# Designing a minibinder for CsgH

The target is CsgH, the curli-like amyloid fiber formation chaperone from Agrobacterium.

Target sequence: MVPFFLNALFADGAIAQSSDIYLGTVTDERVTRCGILVNADDMIRIEPFLEGRKDLQGRVVLDLIKDSAAGKSQSRQASGFANGAAGKILASTGRPSDVTVVLTATDRSGKALCEMRRSMKFDAAPTKI

Starting binder: SEEELEKLEAAAKEAEKIAEKVAKENGLTPIFSLKIKAPEASEEDMEEFKELVMAALLPPDDPGTYLNITFHYKDGGKPYIVTVQLYAAQ

The two are predicted to dock like this:
Amino acid sequence: MVPFFLNALFADGAIAQSSDIYLGTVTDERVTRCGILVNADDMIRIEPFLEGRKDLQGRVVLDLIKDSAAGKSQSRQASGFANGAAGKILASTGRPSDVTVVLTATDRSGKALCEMRRSMKFDAAPTKI
Amino acid sequence: SEEELEKLEAAAKEAEKIAEKVAKENGLTPIFSLKIKAPEASEEDMEEFKELVMAALLPPDDPGTYLNITFHYKDGGKPYIVTVQLYAAQ
Repeated sequence: MVPFFLNALFADGAIAQSSDIYLGTVTDERVTRCGILVNADDMIRIEPFLEGRKDLQGRVVLDLIKDSAAGKSQSRQASGFANGAAGKILASTGRPSDVTVVLTATDRSGKALCEMRRSMKFDAAPTKI
Repeated sequence: SEEELEKLEAAAKEAEKIAEKVAKENGLTPIFSLKIKAPEASEEDMEEFKELVMAALLPPDDPGTYLNITFHYKDGGKPYIVTVQLYAAQ
């Protein structure tokens, strides 16, 4: 099991922060699990992960389609990965918003490793007394 | 209208600042930034642009390079501001 995925689950000492895990579709036998980690705090942070063989190399692309009161935007964030570790992709968006996330991971030859499409709705941050 | 376009430019600048802050928090240094205003681009052109920029700027397996391409849309669904930001690990 790749430590990157489990770090969010085994990180003792974190307070009030949680990361929801959304699994993607694995499209290659060298990958065991893939997806995104979503941390919903005062802003939404989205980070891709890919677990599998440590000699795997390639590229991770995260497309975000956002709709909010501030307007519409679309972004593509991309980085390489090597040795089973995804690059430093960390997408963020404000609240409230509707977000569609498209994750694509490919190896060096362009073969698909992981695919994901997920729509999420984020409400305004809760108000506390 | 000119007011709408100025508001879009301000929103794009704010989004760029947020992306730069997040990149710095993750140990990434800005290398290159480009802003294009008022492109005459279809949906197909935008998809092609994203692929061309990735091919030009992002090596396929380098985890030390981070590319961010953003399209901001005016009313009517056409992109008005397109930004390209490239970052690298130190």

All structures and outcomes here are computed predictions, untested by experiment.

## Helix 2 and strand 2

Is complex formation favoured or disfavoured by K50M, in the binder's second helix? Disfavoured, the prediction says. Lysine hydrogen-bonds to the target's Q74 and lies against its R76. Methionine keeps the packing and removes the like charge but cannot supply that bond, which may explain the loss. The starting binder remains the reference, the best design so far.

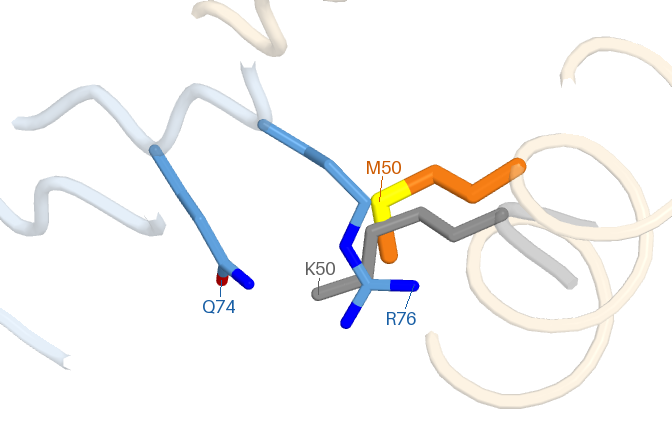
K50M near Q74 and R76, with the old side chain gray, the new one orange and target residues blue. Here and below, any dashes link polar atoms that lie close in one sampled model; some don't hold up in repeat predictions, and the text doesn't count them.

How do L58H, in a loop, and Y66P and Y73F, in strand 2, alter recognition? Predicted recognition worsens greatly, with no reliable placement on the target. L58 had touched the target's R59, A78 and S79, Y66 its Q77 and I89, and Y73 its K72 to Q74. Proline could distort the strand, though no substitution is isolated here.

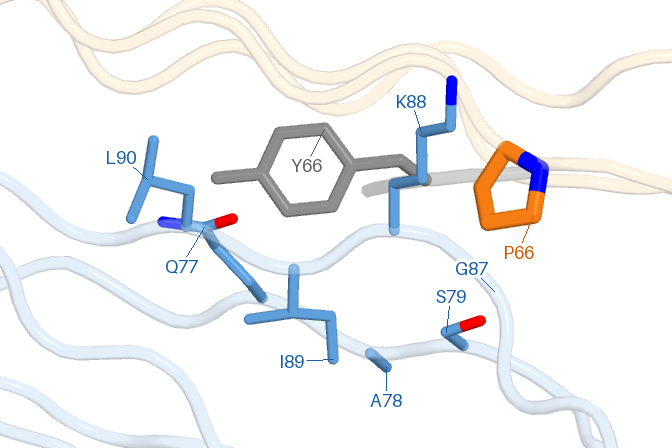
Y66P with target Q77 to S79 and G87 to L90.

## Helix 1 and the end of strand 2

Which way do A19R, E25Q and N26K, all in helix 1, shift affinity? Upward; predicted affinity rises. Q25 gives up a salt bridge to the target's R45, while K26, replacing an asparagine that only grazed the surface, pairs with its E47 and rests on L90. Position 19 makes no lasting contact either way. The new charge pair is a plausible cause, but the three share the credit, and all enter the reference.

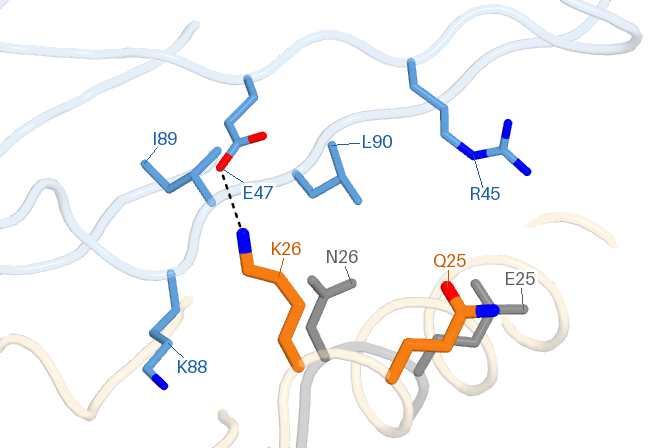
N26K and E25Q near target R45, E47, K88 and L90.

Does Y73W reduce the binder's predicted affinity? Yes, it does. Tryptophan keeps the backbone pairing with the target's K72 and the packing along K72 to Q74, but loses a hydrogen bond to Q74, suggesting that tyrosine offers more than an aromatic ring.

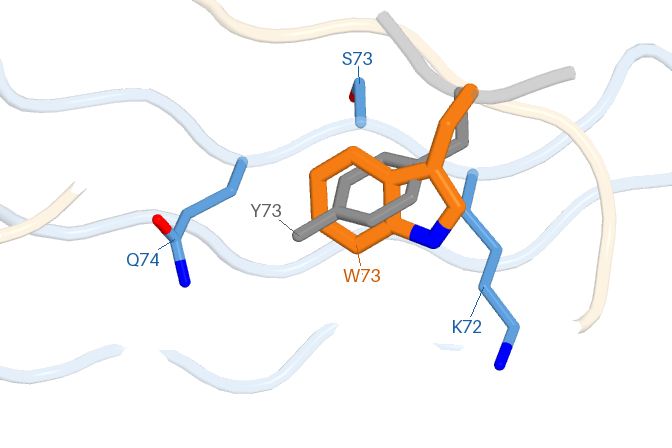
Y73W beside target K72, S73 and Q74.

## The target's basic surface

Do M54D in helix 2, D61G in the following loop and I69Y in strand 2 favour the complex? They strongly disfavour it in the model. D54 trades packing on the target's R59 and R76 for a salt bridge to R76, while the binder's E51 loses its own. G61 trades a salt bridge to the target's R108 for a backbone bond to G58. Y69 adds contacts with R76, apparently too little to compensate.

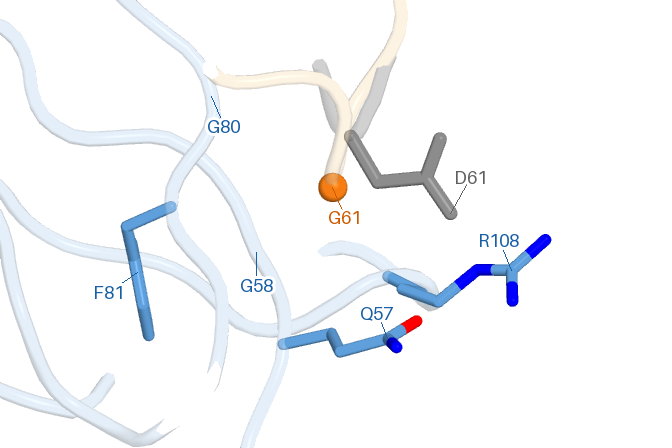
D61G near target Q57, G58 and R108.

What do K50R, M54L and F71L do to recognition? It is predicted to worsen sharply. R50 loses the bond to the target's Q74 and the packing on R76, yet stays near R76's positive charge. L54 scarcely reaches the target, while L71 preserves strand 2's backbone bond to Q74. Looser packing by helix 2 may be responsible.

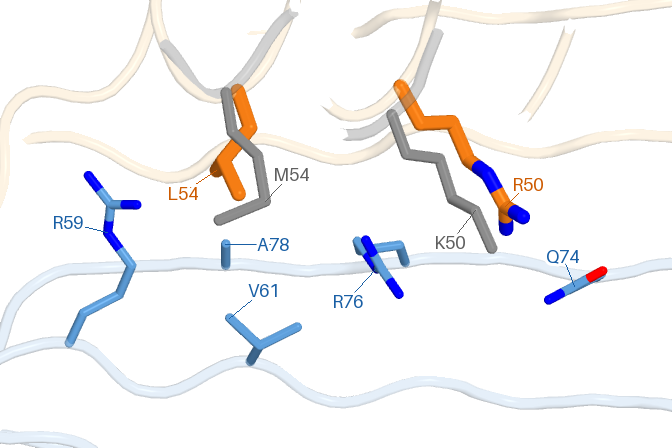
M54L and K50R near target R59, Q74, R76 and A78.

Where does affinity go with K26I, L28E in strand 1, and D61L? Downward, and steeply, by prediction. I26 cannot pair with the target's E47, and L61 touches R108 without balancing its charge. E28 only brushes the target's K88, where leucine had packed, so an opposite charge nearby does not guarantee a salt bridge.

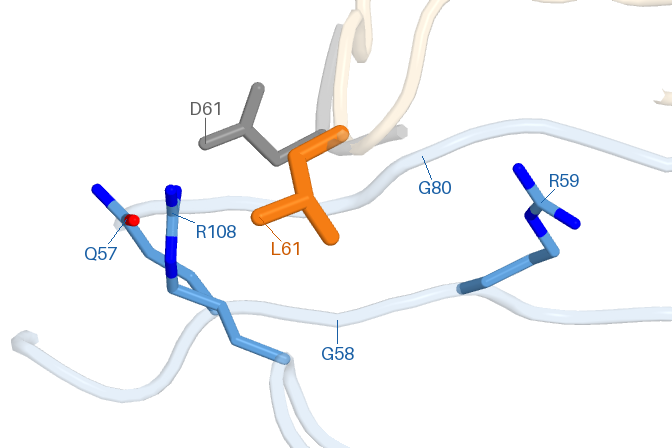
D61L near target Q57, R59 and R108.

Does Y73D lower the computed affinity? Yes, greatly. The short aspartate hardly meets the target's K72, and the backbone pairing, packing and bond to Q74 all disappear. The tyrosine probably secures this end of the strand.

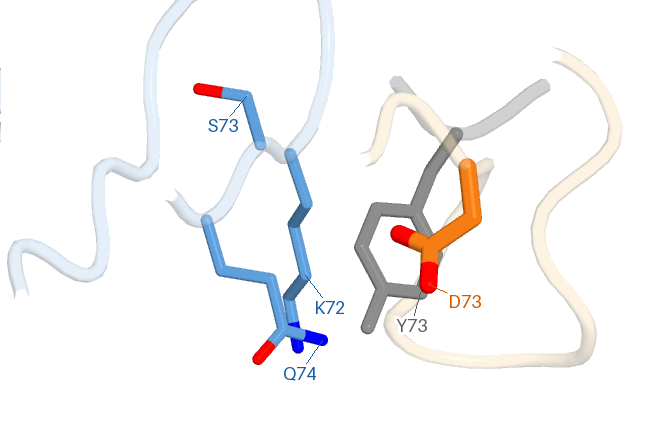
Y73D beside target K72, S73 and Q74.

Is binding favoured or disfavoured by K50D? Heavily disfavoured in the prediction. Aspartate forms a salt bridge with the target's R76, but the binder's E51 loses its bridge to that arginine. The bond to Q74 goes too, as does L28's packing on the target's K88. The new charge seems to displace a partner instead of adding one.

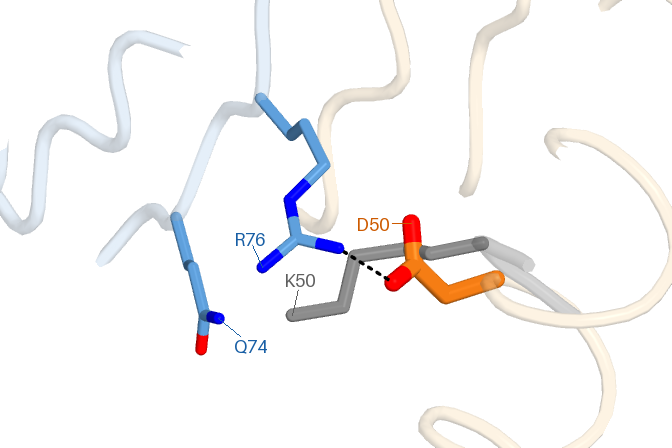
K50D near target Q74 and R76.

## Strand 2 and its surroundings

How does N68Q, midway along strand 2, change recognition? Modelled recognition worsens. Both amides lie against the target's Q77, so the contacts do not show why the longer one fares worse.

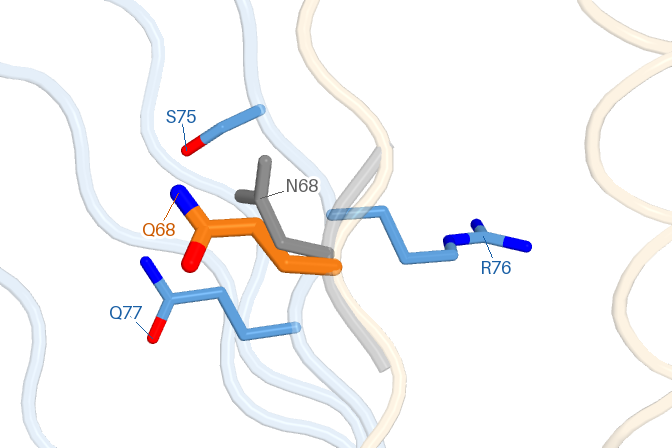
N68Q beside target S75, R76 and Q77.

In which direction do E51D, D61R and I69A move affinity? Predicted affinity falls far, and no dependable complex emerges. The substitutions shorten the partner of the target's R76, put a positive charge where aspartate paired with R108, and shrink a strand residue whose backbone bonded to R76. Any of these could contribute.

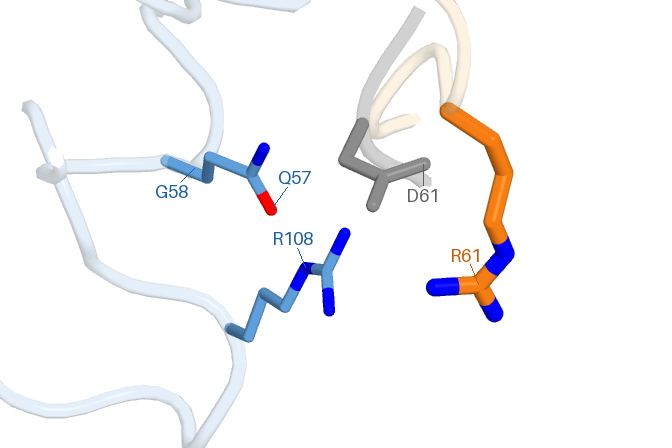
D61R laid onto the earlier design's pose, near target Q57, G58 and R108.

Does Y66L reduce the expected affinity? No, it raises it. Leucine gives up tyrosine's hydrogen bond to the target's Q77 but still packs on Q77 and I89, and adds K88. The binder's N68 now bonds to Q77 and its H72 meets the target's S73, although K50 lets go of Q74. A compact hydrophobic side chain seems to fit better here, and L66 joins the reference.

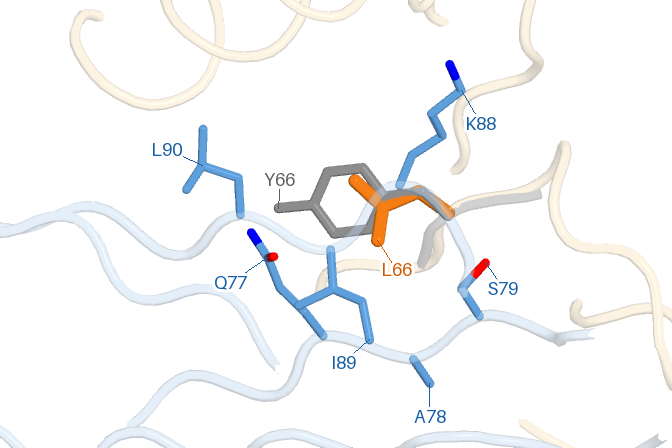
Y66L among target Q77, K88 and I89.

Do A10K in helix 1, S42T in a loop and K50M favour complex formation? They are predicted to disfavour it. Positions 10 and 42 have no consistent target contact, and M50 again packs on the target's R76. This reference already lacks K50's bond to Q74, so losing it cannot explain this result.

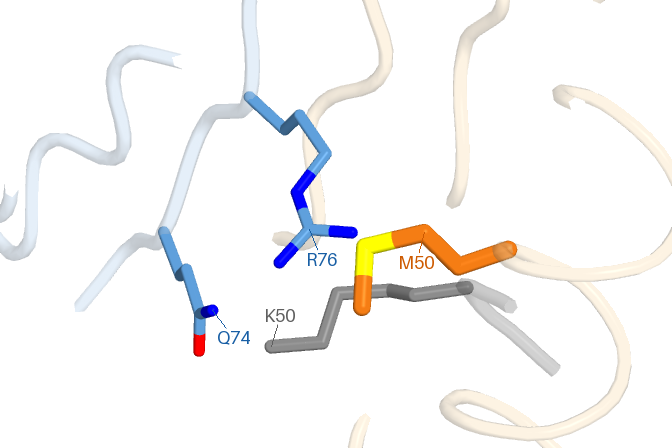
K50M near target Q74 and R76.

How does L67M affect recognition? It worsens in the model. The strand's backbone bond to the target's A78 survives, but the binder's L58 loses its bond to R59 and D61 leaves Q57. Methionine may be nudging the neighbouring loop.

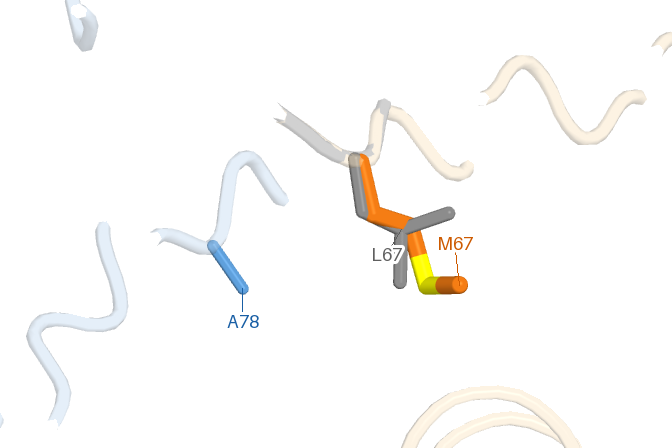
L67M beside target A78.

## Helix 1, strand 1 and the central contacts

Which way do V22M in helix 1, L58Q and H72E shift affinity? Far downward, as predicted by the model. M22 loses valine's packing on the target's L90, Q58 loses leucine's hold on R59, A78 and S79, and E72 leaves S73 and merely skims K72. With losses so widespread, no single substitution can be blamed.

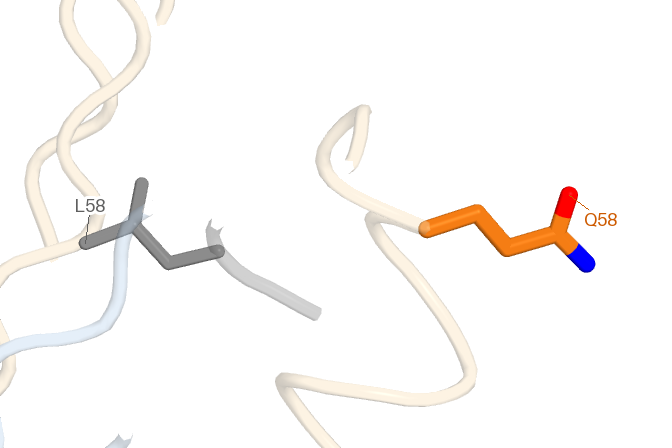
L58Q, with the old binder laid onto the new pose and no target residue close enough to draw.

Does L28I weaken predicted binding? No, it leaves it about the same. Isoleucine packs on the target's K88 as leucine does, and contacts elsewhere show both gains and a loss. The reference keeps L28.

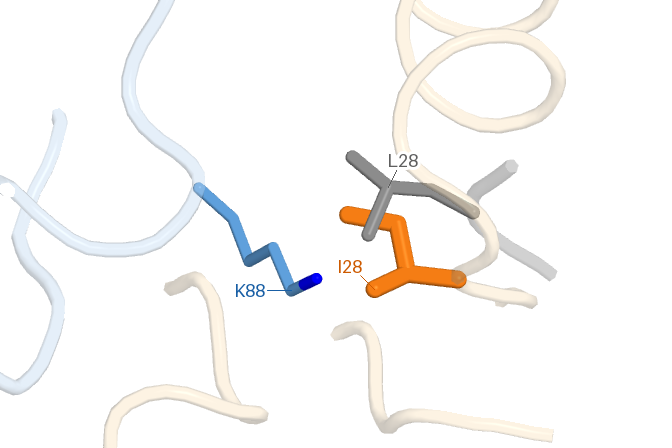
L28I beside target K88.

Is the complex favoured or disfavoured by A12G in the binder's first helix? Strongly disfavoured in the prediction. Neither residue keeps contact with the target, and the small shifts elsewhere offer no clear explanation. Glycine's flexibility may destabilise the helix.

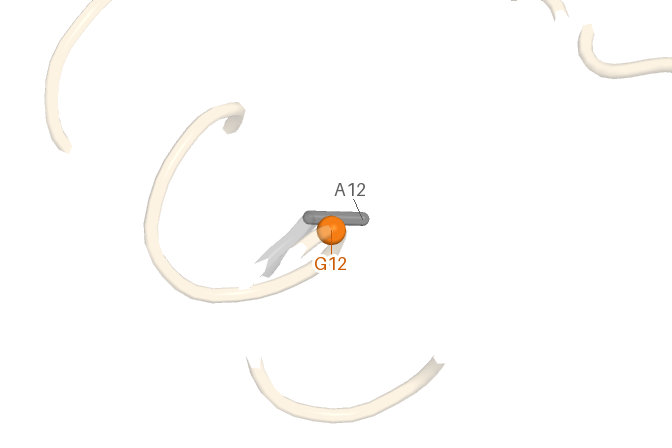
A12G, with no target residue close enough to draw.

How do K26R, I69W and F71E alter recognition? Predicted recognition becomes much worse. R26 keeps the salt bridge to the target's E47 and adds one to its D12, while W69 and E71 retain their backbone bonds to R76 and Q74. The contacts do not explain the drop; added bulk and charge in strand 2 might disturb the binder's own fold.

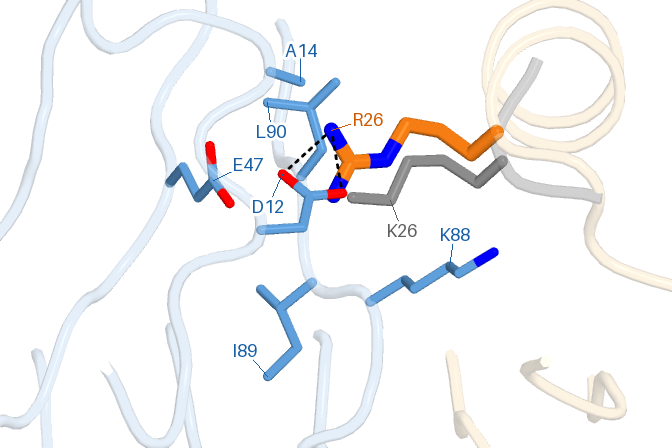
K26R near target D12, E47, K88 and L90.

## The whole interface

The best design carries A19R, E25Q, N26K and Y66L. It is predicted to bind far better than the starting binder, with a confidently modelled interface.

Final binder: SEEELEKLEAAAKEAEKIREKVAKQKGLTPIFSLKIKAPEASEEDMEEFKELVMAALLPPDDPGTLLNITFHYKDGGKPYIVTVQLYAAQ

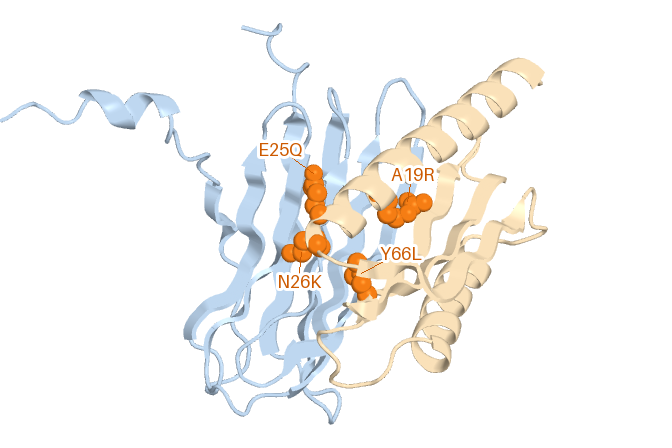
The final complex, with the target pale blue, the binder pale orange and side chains that differ from the start as orange spheres.

The predictions favour a binder strand whose L67, I69, F71 and Y73 pair backbone to backbone with the target's A78, R76, Q74 and K72. Along it, they prefer leucine at 66, against the target's Q77, K88 and I89, leucine at 67, asparagine at 68, and tyrosine at 73 for both packing and hydrogen bonding.

Around that strand, the best design matches charges: binder K26 with target E47, E51 with R76, and D61 with R108. Hydrophobic side chains fill in, with V22 on the target's L90, leucine or isoleucine at 28 on K88, and M54 and L58 on R59. Support for most of these comes from combined substitutions, so their individual worth is less certain.

The predictions argue against replacing K50 with methionine or aspartate, despite its positive neighbour on the target, and against glycine at binder position 12. Designs that strip charge pairs and packing fare poorly, and an added salt bridge is no assurance of a better one.